How does a binder grip a surface where charges of both signs lie among small hydrophobic side chains and β-strand backbone? Polar groups that give up water need new partners, and nonpolar groups need a close fit. A site on the bacterial large ribosomal subunit protein uL24 poses this problem for a nanobody.

Target: MFVKKGDKVRVIAGKDKGTEAVVLKALPKVNKVVVEGVAIIKKHQKPSTENPQGAIVEKEAPIHASNVQVLDKNGVAGRVGYKVVDGKKVRYNKKSGEVLD

Starting nanobody: EVQLLESGGGEVQPGGSLRLSCAASGFTISDYWMSWYRQAPGKQREWVSTIKISGRTEYAESVKGRFTISRDNAKNTLYLQMSSLRAEDTAVYYCAKVRFSRRFKSTESVDYWGQGTLVTVKP

The predicted pose of the binder on its target:
């Protein structure tokens, strides 16, 4: 998966389009990411003995990785390519040419 | 521990200029949207300007063309260059770390506030 935890990304589709934030976690098996402050949903916590009324909490829902582009060190959002540098496979921003790793 | 320390406020004549600084610690400013807000006496705190992770900027209409937000990522410091100051710019100016960039103009989007620095534009 082209995006990793800790990447700075721009959301390019949906109601959060234009948002820039940090990836909190990547979910490679489903090709999704959790992005700070993006796709906020309300989750109802069930009542318990210690909190009999329950609670409504907000958390980030996963979004498909195709809905984001990775920002390089200069803030340019672009598609991710791969190349070999010093015997290691690294990511680079196809728009700017900057290495992301 | 997150801290935001504003400086650079003071008295200025109409048409004058000031540069505000906000030294940040406890986090990396380039990982977040950073904003300036201001609060005039007896009024609600209002959004002034934002710099995004990418470096793109937004301004409130009342300050557009007169104020410039910037940052120095190496110094972890946010700036607001103010020019062509008017009496209505008199306020306490606050540095802010944005948590929810989708609603970045709302004070509810702000994670941490600085203590503020007073800007007074004499009539």
């Amino acid at each position: 998966m082209f995006v990793k935890k800790g990447d700075k990304v721009r959301v390019i589709a949906g109601k959060d389009k234009g948002t820039e934030a940090v990836v909190l976690k990547a979910l490679p098996k489903v090709n999704k990411v959790v992005v700070e402050g993006v796709a906020i949903i309300k989750k109802h916590q069930k009542p318990s003995t210690e909190n009999p009324q329950g609670a409504i909490v907000e958390k980030e829902a996963p979004i498909h990785a195709s809905n984001v582009q990775v920002l390089d060190k200069n803030g340019v959002a672009g598609r991710v390519g791969y190349k070999v540098v010093d015997g290691k496979k690294v990511r680079y921003n196809k728009k700017s040419g900057e290495v992301l790793d | 521990e997150v801290q935001l320390l504003e400086s650079g406020g003071g008295e200025v004549q109409p048409g004058g200029s000031l540069r505000l600084s906000c030294a940040a610690s406890g986090f990396t400013i380039s990982d977040y949207w950073m904003s300036w807000y201001r609060q005039a006496p007896g009024k609600q705190r209002e959004w002034v300007s934002t710099i995004k992770i990418s470096g793109r900027t937004e301004y409130a209409e009342s300050v557009k063309g007169r104020f410039t937000i910037s940052r120095d990522n190496a110094k972890n410091t946010l700036y607001l260059q103010m020019s062509s100051l008017r009496a209505e710019d008199t306020a306490v100016y606050y540095c802010a770390k944005v948590r929810f960039s989708r609603r970045f103009k709302s004070t509810e989007s702000v994670d941490y506030w600085g203590q503020g620095t007073l800007v007074t534009v004499k009539p």

All structures and outcomes here come from computation, not experiment. Residues are numbered sequentially along each chain, not by an antibody scheme, and CDR1 to CDR3 are the nanobody's binding loops. Each design is compared with the parent, the best design so far.

What does S30E/D31L do to binding? Both positions lie in CDR1, with unknown contacts because the starting nanobody cannot be placed reliably on the target.

Result: Predicted binding is about the same, and the parent stays. Shifting the negative charge and adding a hydrophobic side chain leaves the placement uncertain.

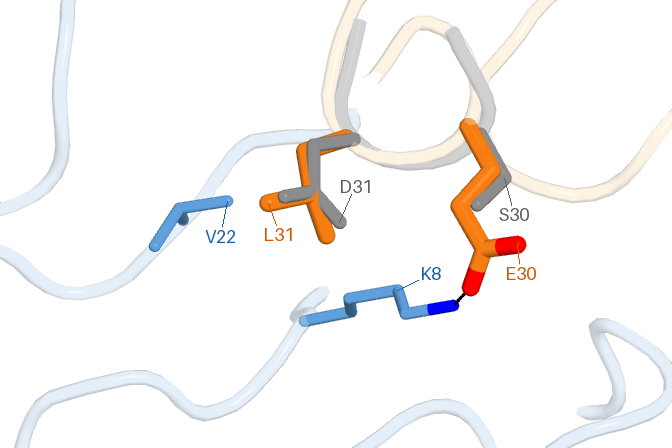
S30E/D31L with target Lys8 and Val22, showing old side chains in gray, new ones in orange and target residues in blue. Only one of the repeated predictions is pictured each time, with dashes for its possible hydrogen bonds; the description keeps to bonds found in a majority of the models.

Is W33N/I53Y a gain or a loss? It replaces the binder's Trp33 in CDR1 and Ile53 in CDR2, neither with known partners.

Result: A predicted loss. One loop sheds an aromatic side chain and another gains one, but no dependable contacts show which matters.

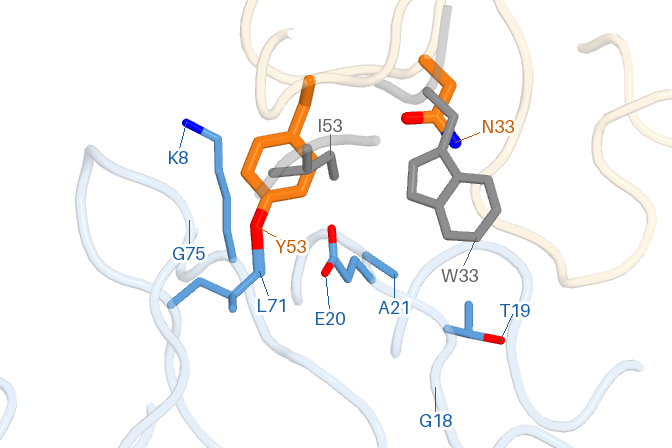
W33N/I53Y with target Lys8, Glu20, Ala21 and Leu71.

How does D31E/S101T affect affinity? It lengthens the binder's Asp31 and adds a methyl group to Ser101 in CDR3, both without established contacts.

Result: Predicted affinity decreases. Both substitutions are conservative, and the model is too uncertain to explain their cost.

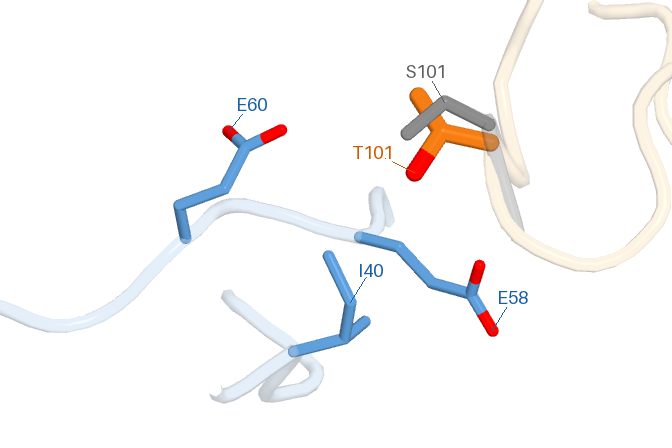
S101T with target Ile40, Glu58 and Glu60, the parent overlaid on the new pose.

What follows for binding from S54Q/R56D? In CDR2, whose partners are unresolved, Ser54 becomes a longer amide and Arg56 an acid.

Result: Modelled binding is reduced. Added bulk or reversed charge could be responsible, but no reliable arrangement emerges.

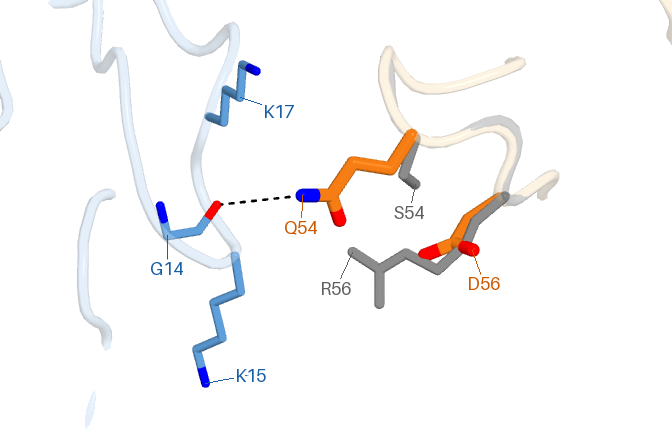
S54Q/R56D with target Gly14, Lys15 and Lys17, the parent overlaid on the new pose.

Would D31Y/Y32K help or hurt? The binder's Asp31 and Tyr32, also without assigned contacts, become aromatic and basic respectively.

Result: It is predicted to hurt. CDR1 becomes more positive, but where it meets the target remains unclear.

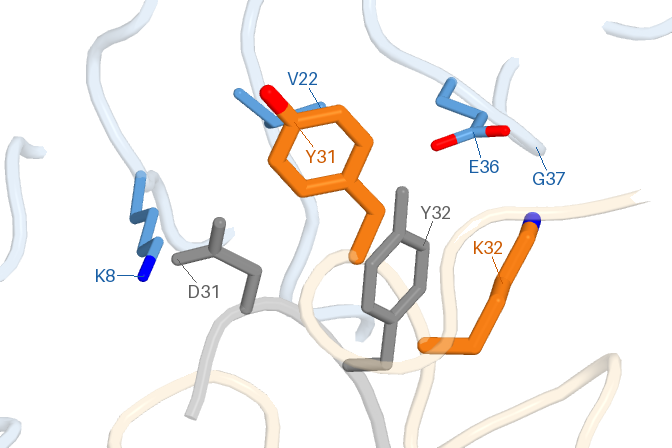
D31Y/Y32K with target Lys8, Val22, Glu36 and Gly37.

What happens to affinity with D31Q/R102E? It neutralizes the binder's Asp31 and reverses the charge of Arg102 in CDR3, whose partners are likewise unknown.

Result: Computed affinity falls, with no trustworthy contacts to explain why. The starting nanobody remains the parent.

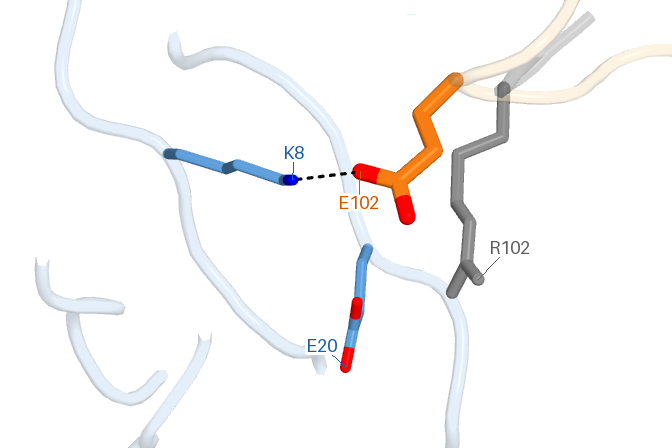
R102E with target Lys8 and Glu20, the parent overlaid on the new pose.

How does binding respond to W33N/F104P? It removes two binder aromatics with no established contacts, Trp33 in CDR1 and Phe104 in CDR3.

Result: Predicted binding is enhanced, and this design becomes the parent. The nanobody now has a defined placement, with its Asn33 hydrogen bonding to the backbone of target Glu20. A small amide plausibly suits this strand better than a bulky indole. Binder Pro104 makes no consistent contact but may restrict the loop's shape. Neither substitution is tested alone, and the earlier loss with W33N/I53Y shows that asparagine does not guarantee a gain.

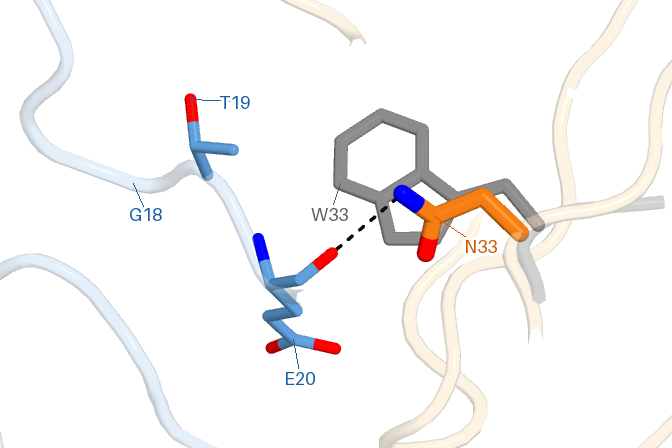
W33N with target Gly18, Thr19 and Glu20.

Is I53V/R56L a gain or a loss? Binder Ile53 rests against target Lys8, Glu20, Ala21 and Leu71, and its backbone hydrogen bonds to Glu20. Binder Arg56 lies against target Arg10 despite their like charges.

Result: A predicted loss, and the placement becomes uncertain. Any relief of repulsion may be outweighed by poorer packing from the shorter side chains.

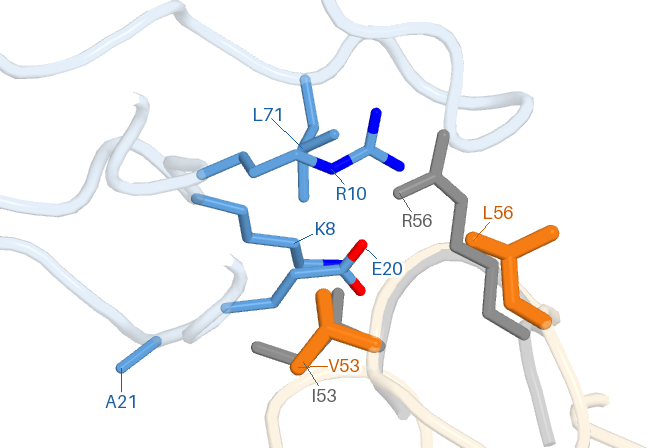
I53V/R56L with target Lys8, Arg10, Glu20, Ala21 and Leu71.

How does S54Y/F100D affect affinity? Binder Ser54 hydrogen bonds to target Glu20 through both backbone and hydroxyl, and touches target Gly75. Phe100 in CDR3 leans on target Gly37 and Ile40.

Result: Predicted affinity drops sharply, leaving no reliable contacts. Tyrosine may be too large for serine's place, while aspartate may be repelled by nearby target acids.

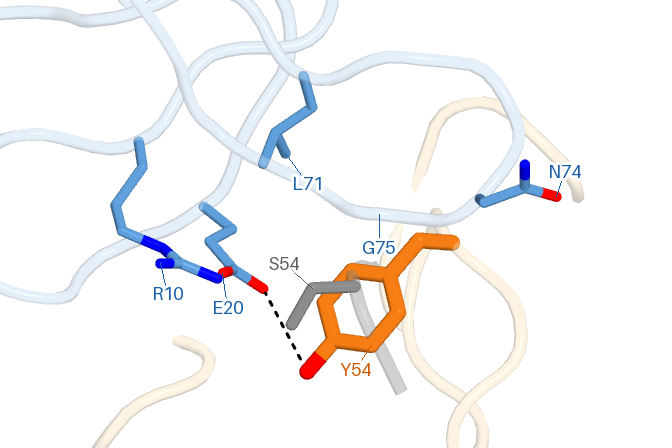
S54Y with target Arg10, Glu20, Leu71 and Gly75.

What does I53S/R56K do to binding? Binder Ile53 sits among target Lys8, Glu20, Ala21 and Leu71, while binder Arg56 adjoins target Arg10.

Result: Modelled binding is greatly reduced, with no settled placement. Since lysine preserves the positive charge, losing isoleucine's hydrophobic surface is the likelier cause, though the two effects are not separated.

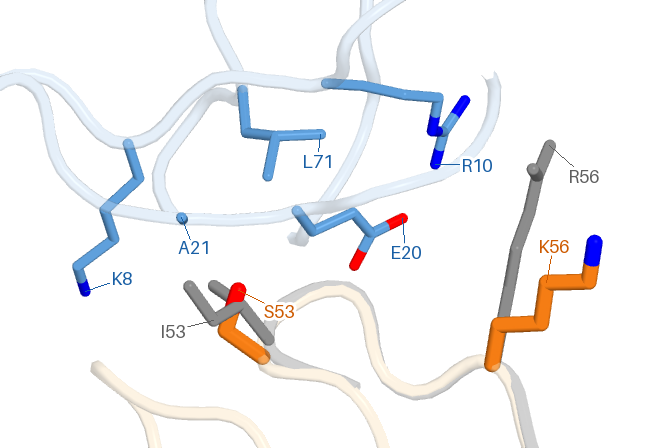
I53S/R56K overlaid on the parent's pose, with target Lys8, Arg10, Glu20 and Leu71.

Would N33W/R102G help or hurt? Binder Asn33 bonds to the backbone of target Glu20, and binder Arg102 is near the similarly charged target Lys15.

Result: It is expected to hurt, and the contacts become unclear. Restoring tryptophan probably sacrifices the hydrogen bond, and glycine may loosen CDR3 even as it removes a repulsion.

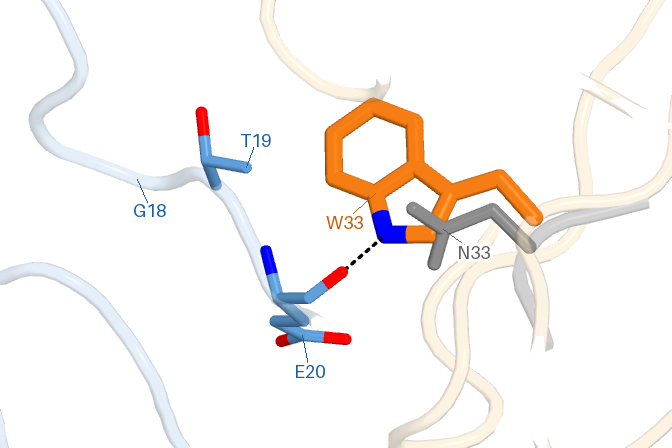
N33W with target Gly18, Thr19 and Glu20.

What happens to affinity with D31A/F100S? Binder Asp31 lies against target Lys8 in a salt bridge, and binder Phe100 contacts target Gly37 and Ile40.

Result: Computed affinity increases, and both substitutions carry forward. Binder Ala31 hydrogen bonds to target Lys8 through its own backbone, while binder Ser100 only grazes target Thr19, Glu20, Glu36 and Gly37. These light contacts do not fully explain the gain. A small, neutral polar residue may suit that acidic neighborhood better than phenylalanine or the aspartate tried earlier.

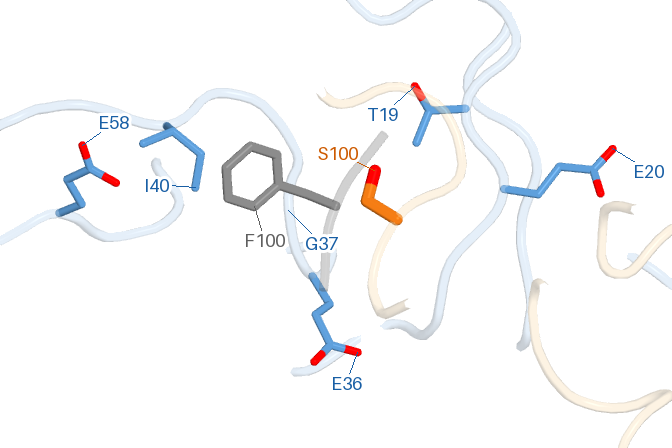
F100S with target Thr19, Glu20, Glu36, Gly37 and Ile40.

How does binding respond to I29F/A31D? In CDR1, Ile29 has no lasting target contact, and Ala31, whose backbone bonds to target Lys8, returns to aspartate.

Result: Predicted binding is enhanced, making this the new parent. Binder Phe29 has no consistent contact either, and the restored Asp31 now rests on target Val22. Elsewhere, binder Ser100 gains a hydrogen bond to target Glu36, while binder Arg99 loses its packing there. Binder Ser54 takes over from Ile53 against target Leu71 and loses a hydrogen bond to target Arg10. Phenylalanine may reshape CDR1 and shift the interface indirectly, although its contribution is not isolated.

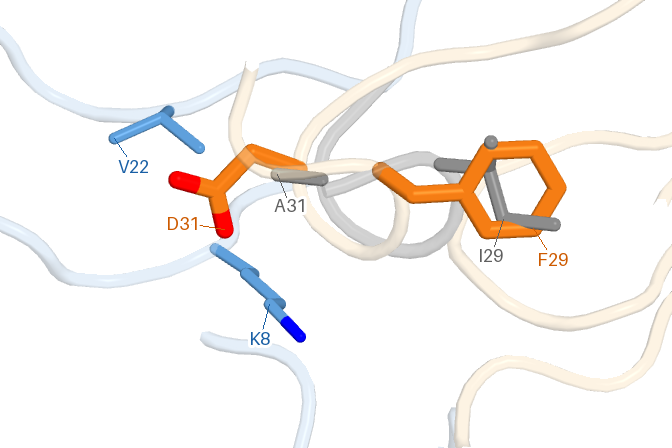
I29F/A31D with target Lys8 and Val22, the previous parent overlaid on the new pose.

Is Y32F/I53F a gain or a loss? Binder Tyr32 brushes target Glu36. Binder Ile53 fits against target Lys8, Glu20 and Ala21, with its backbone bonded to Glu20.

Result: A large predicted loss. Binder Phe32 presses against target Glu36, Phe53 additionally reaches target Leu71, and Asp31 gains contact with target Lys8. However, the backbones of binder residues 53 and 54 lose their bonds to target Glu20. Binder Lys52 also loses its bond to target Gly18 and its packing against Glu20. The larger ring at 53 may push CDR2 off the strand, a cost that extra packing apparently cannot repay.

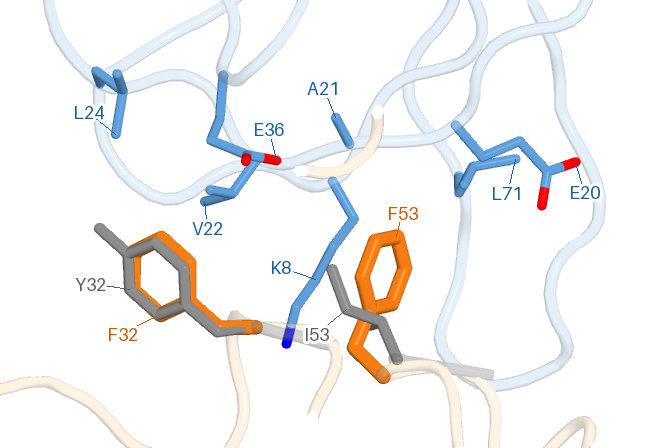
Y32F/I53F with target Lys8, Glu20, Glu36 and Leu71, the parent overlaid on the new pose.

How does S101A/R102Q affect affinity? In CDR3, Ser101 skims target Thr19 and Gly37, and Arg102 just reaches target Ile40.

Result: Predicted affinity falls steeply, and the placement becomes unreliable. Such slight contacts do not account for this, so these residues may support the loop's conformation.

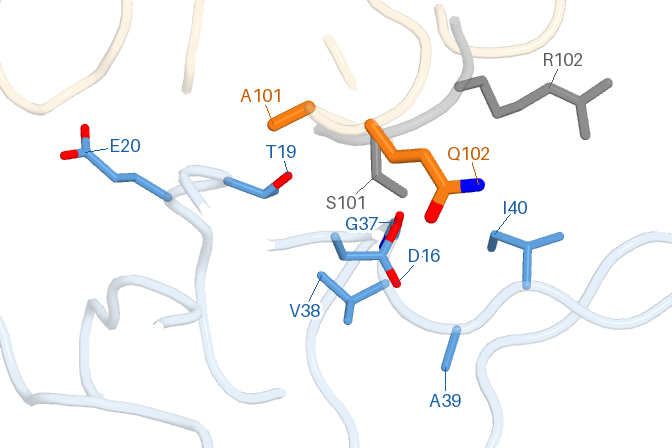
S101A/R102Q with target Thr19, Gly37 and Ile40.

What follows for binding from S54G/R99Y? Binder Ser54 hydrogen bonds to target Glu20 and nestles against target Leu71 and Gly75. Arg99 in CDR3 has only marginal contact with target Glu36.

Result: Modelled binding is much reduced, without a dependable arrangement. Glycine removes a bonding hydroxyl and tyrosine removes a positive charge near an acid, so either could contribute.

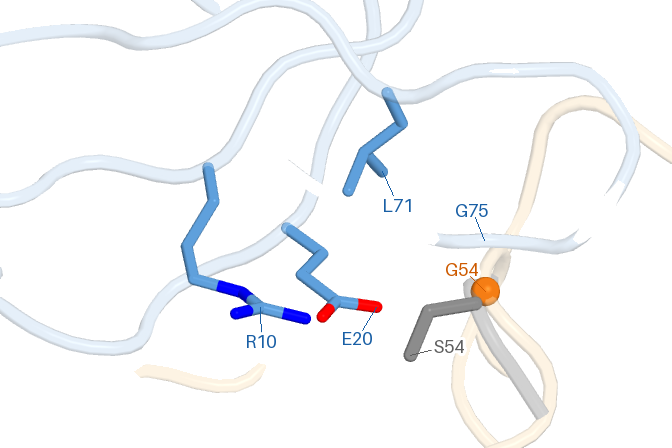
S54G with target Arg10, Glu20, Leu71 and Gly75.

Would S54W/S100R help or hurt? The binder's Ser54 and Ser100 hydrogen bond to target Glu20 and Glu36 respectively.

Result: It is predicted to hurt badly, and no new contacts can be trusted. Arginine could in principle pair with glutamate, but both replacements may be too large for the available space.

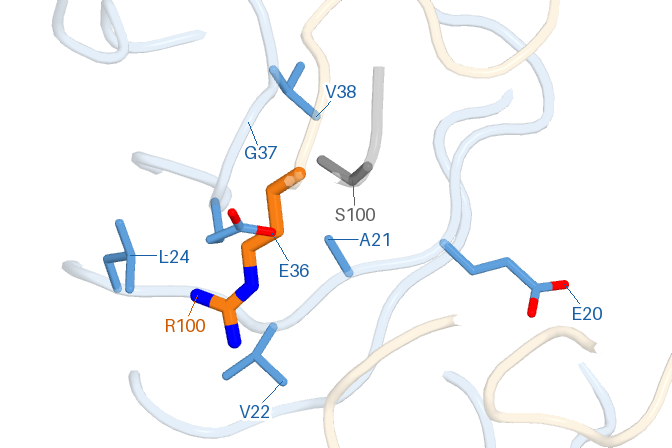
S100R overlaid on the parent's pose, with target Glu20, Val22 and Glu36.

What happens to affinity with K52N/I53W? Lys52 in CDR2 bonds to the backbone of target Gly18 and lies along target Glu20. Binder Ile53 contacts target Lys8, Glu20 and Ala21.

Result: Computed affinity decreases greatly, and the placement is again uncertain. Asparagine may lack lysine's reach, and tryptophan may crowd the strand, consistent with the other designs carrying an aromatic at 53.

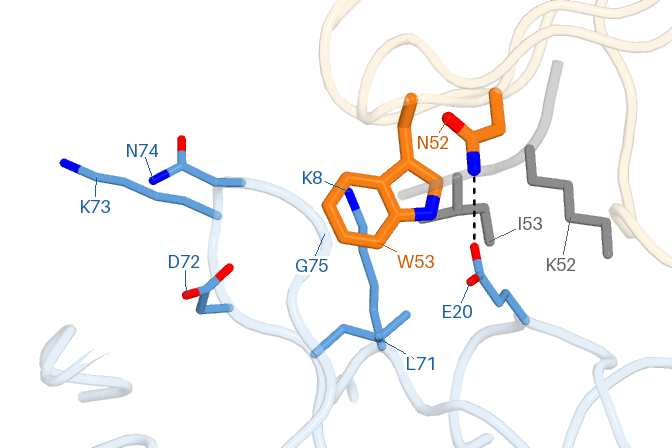
K52N/I53W with target Lys8, Glu20, Leu71 and Gly75.

The best design overall carries I29F/W33N/F100S/F104P, with position 31 back to its original aspartate. It is predicted to bind far better than the starting nanobody, with moderate confidence in the modelled interface.

Final nanobody: EVQLLESGGGEVQPGGSLRLSCAASGFTFSDYNMSWYRQAPGKQREWVSTIKISGRTEYAESVKGRFTISRDNAKNTLYLQMSSLRAEDTAVYYCAKVRSSRRPKSTESVDYWGQGTLVTVKP

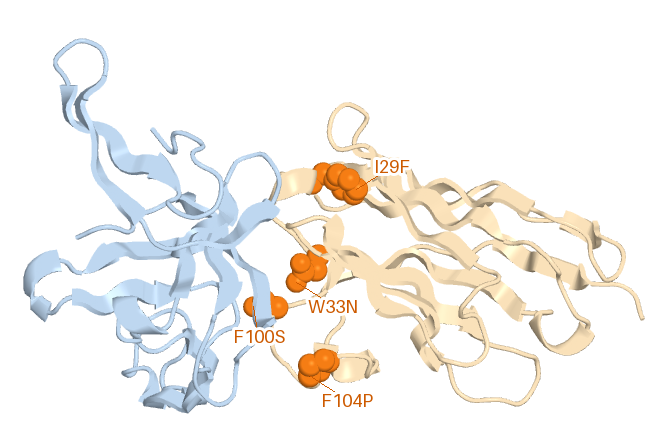
The final complex, with the target pale blue, the binder pale orange and the side chains of I29F/W33N/F100S/F104P as orange spheres.

The predictions favor a binder that hydrogen bonds closely to the target strand around Gly18 and Glu20. On the binder, that means a small amide at 33, a long lysine at 52, isoleucine at 53 for packing, and serine at 54 to bond with target Glu20. Around this core, a small hydroxyl side chain at binder position 100 meets target Glu36, the backbone of binder Ser30 bonds to target Lys8, and binder Asp31 rests on target Val22. Binder Phe29 and Pro104 may help through loop shape.

Because substitutions come in pairs, these individual preferences remain inferences. The predictions argue against shrinking binder Ile53 or making it aromatic, against glycine or bulk at 54, and against charge at 100. They also favor leaving binder Arg56, Arg99, Ser101 and Arg102 alone, even where their contacts look slight or repulsive. Above all, they discourage adding packing at the expense of the hydrogen bonds to the target strand.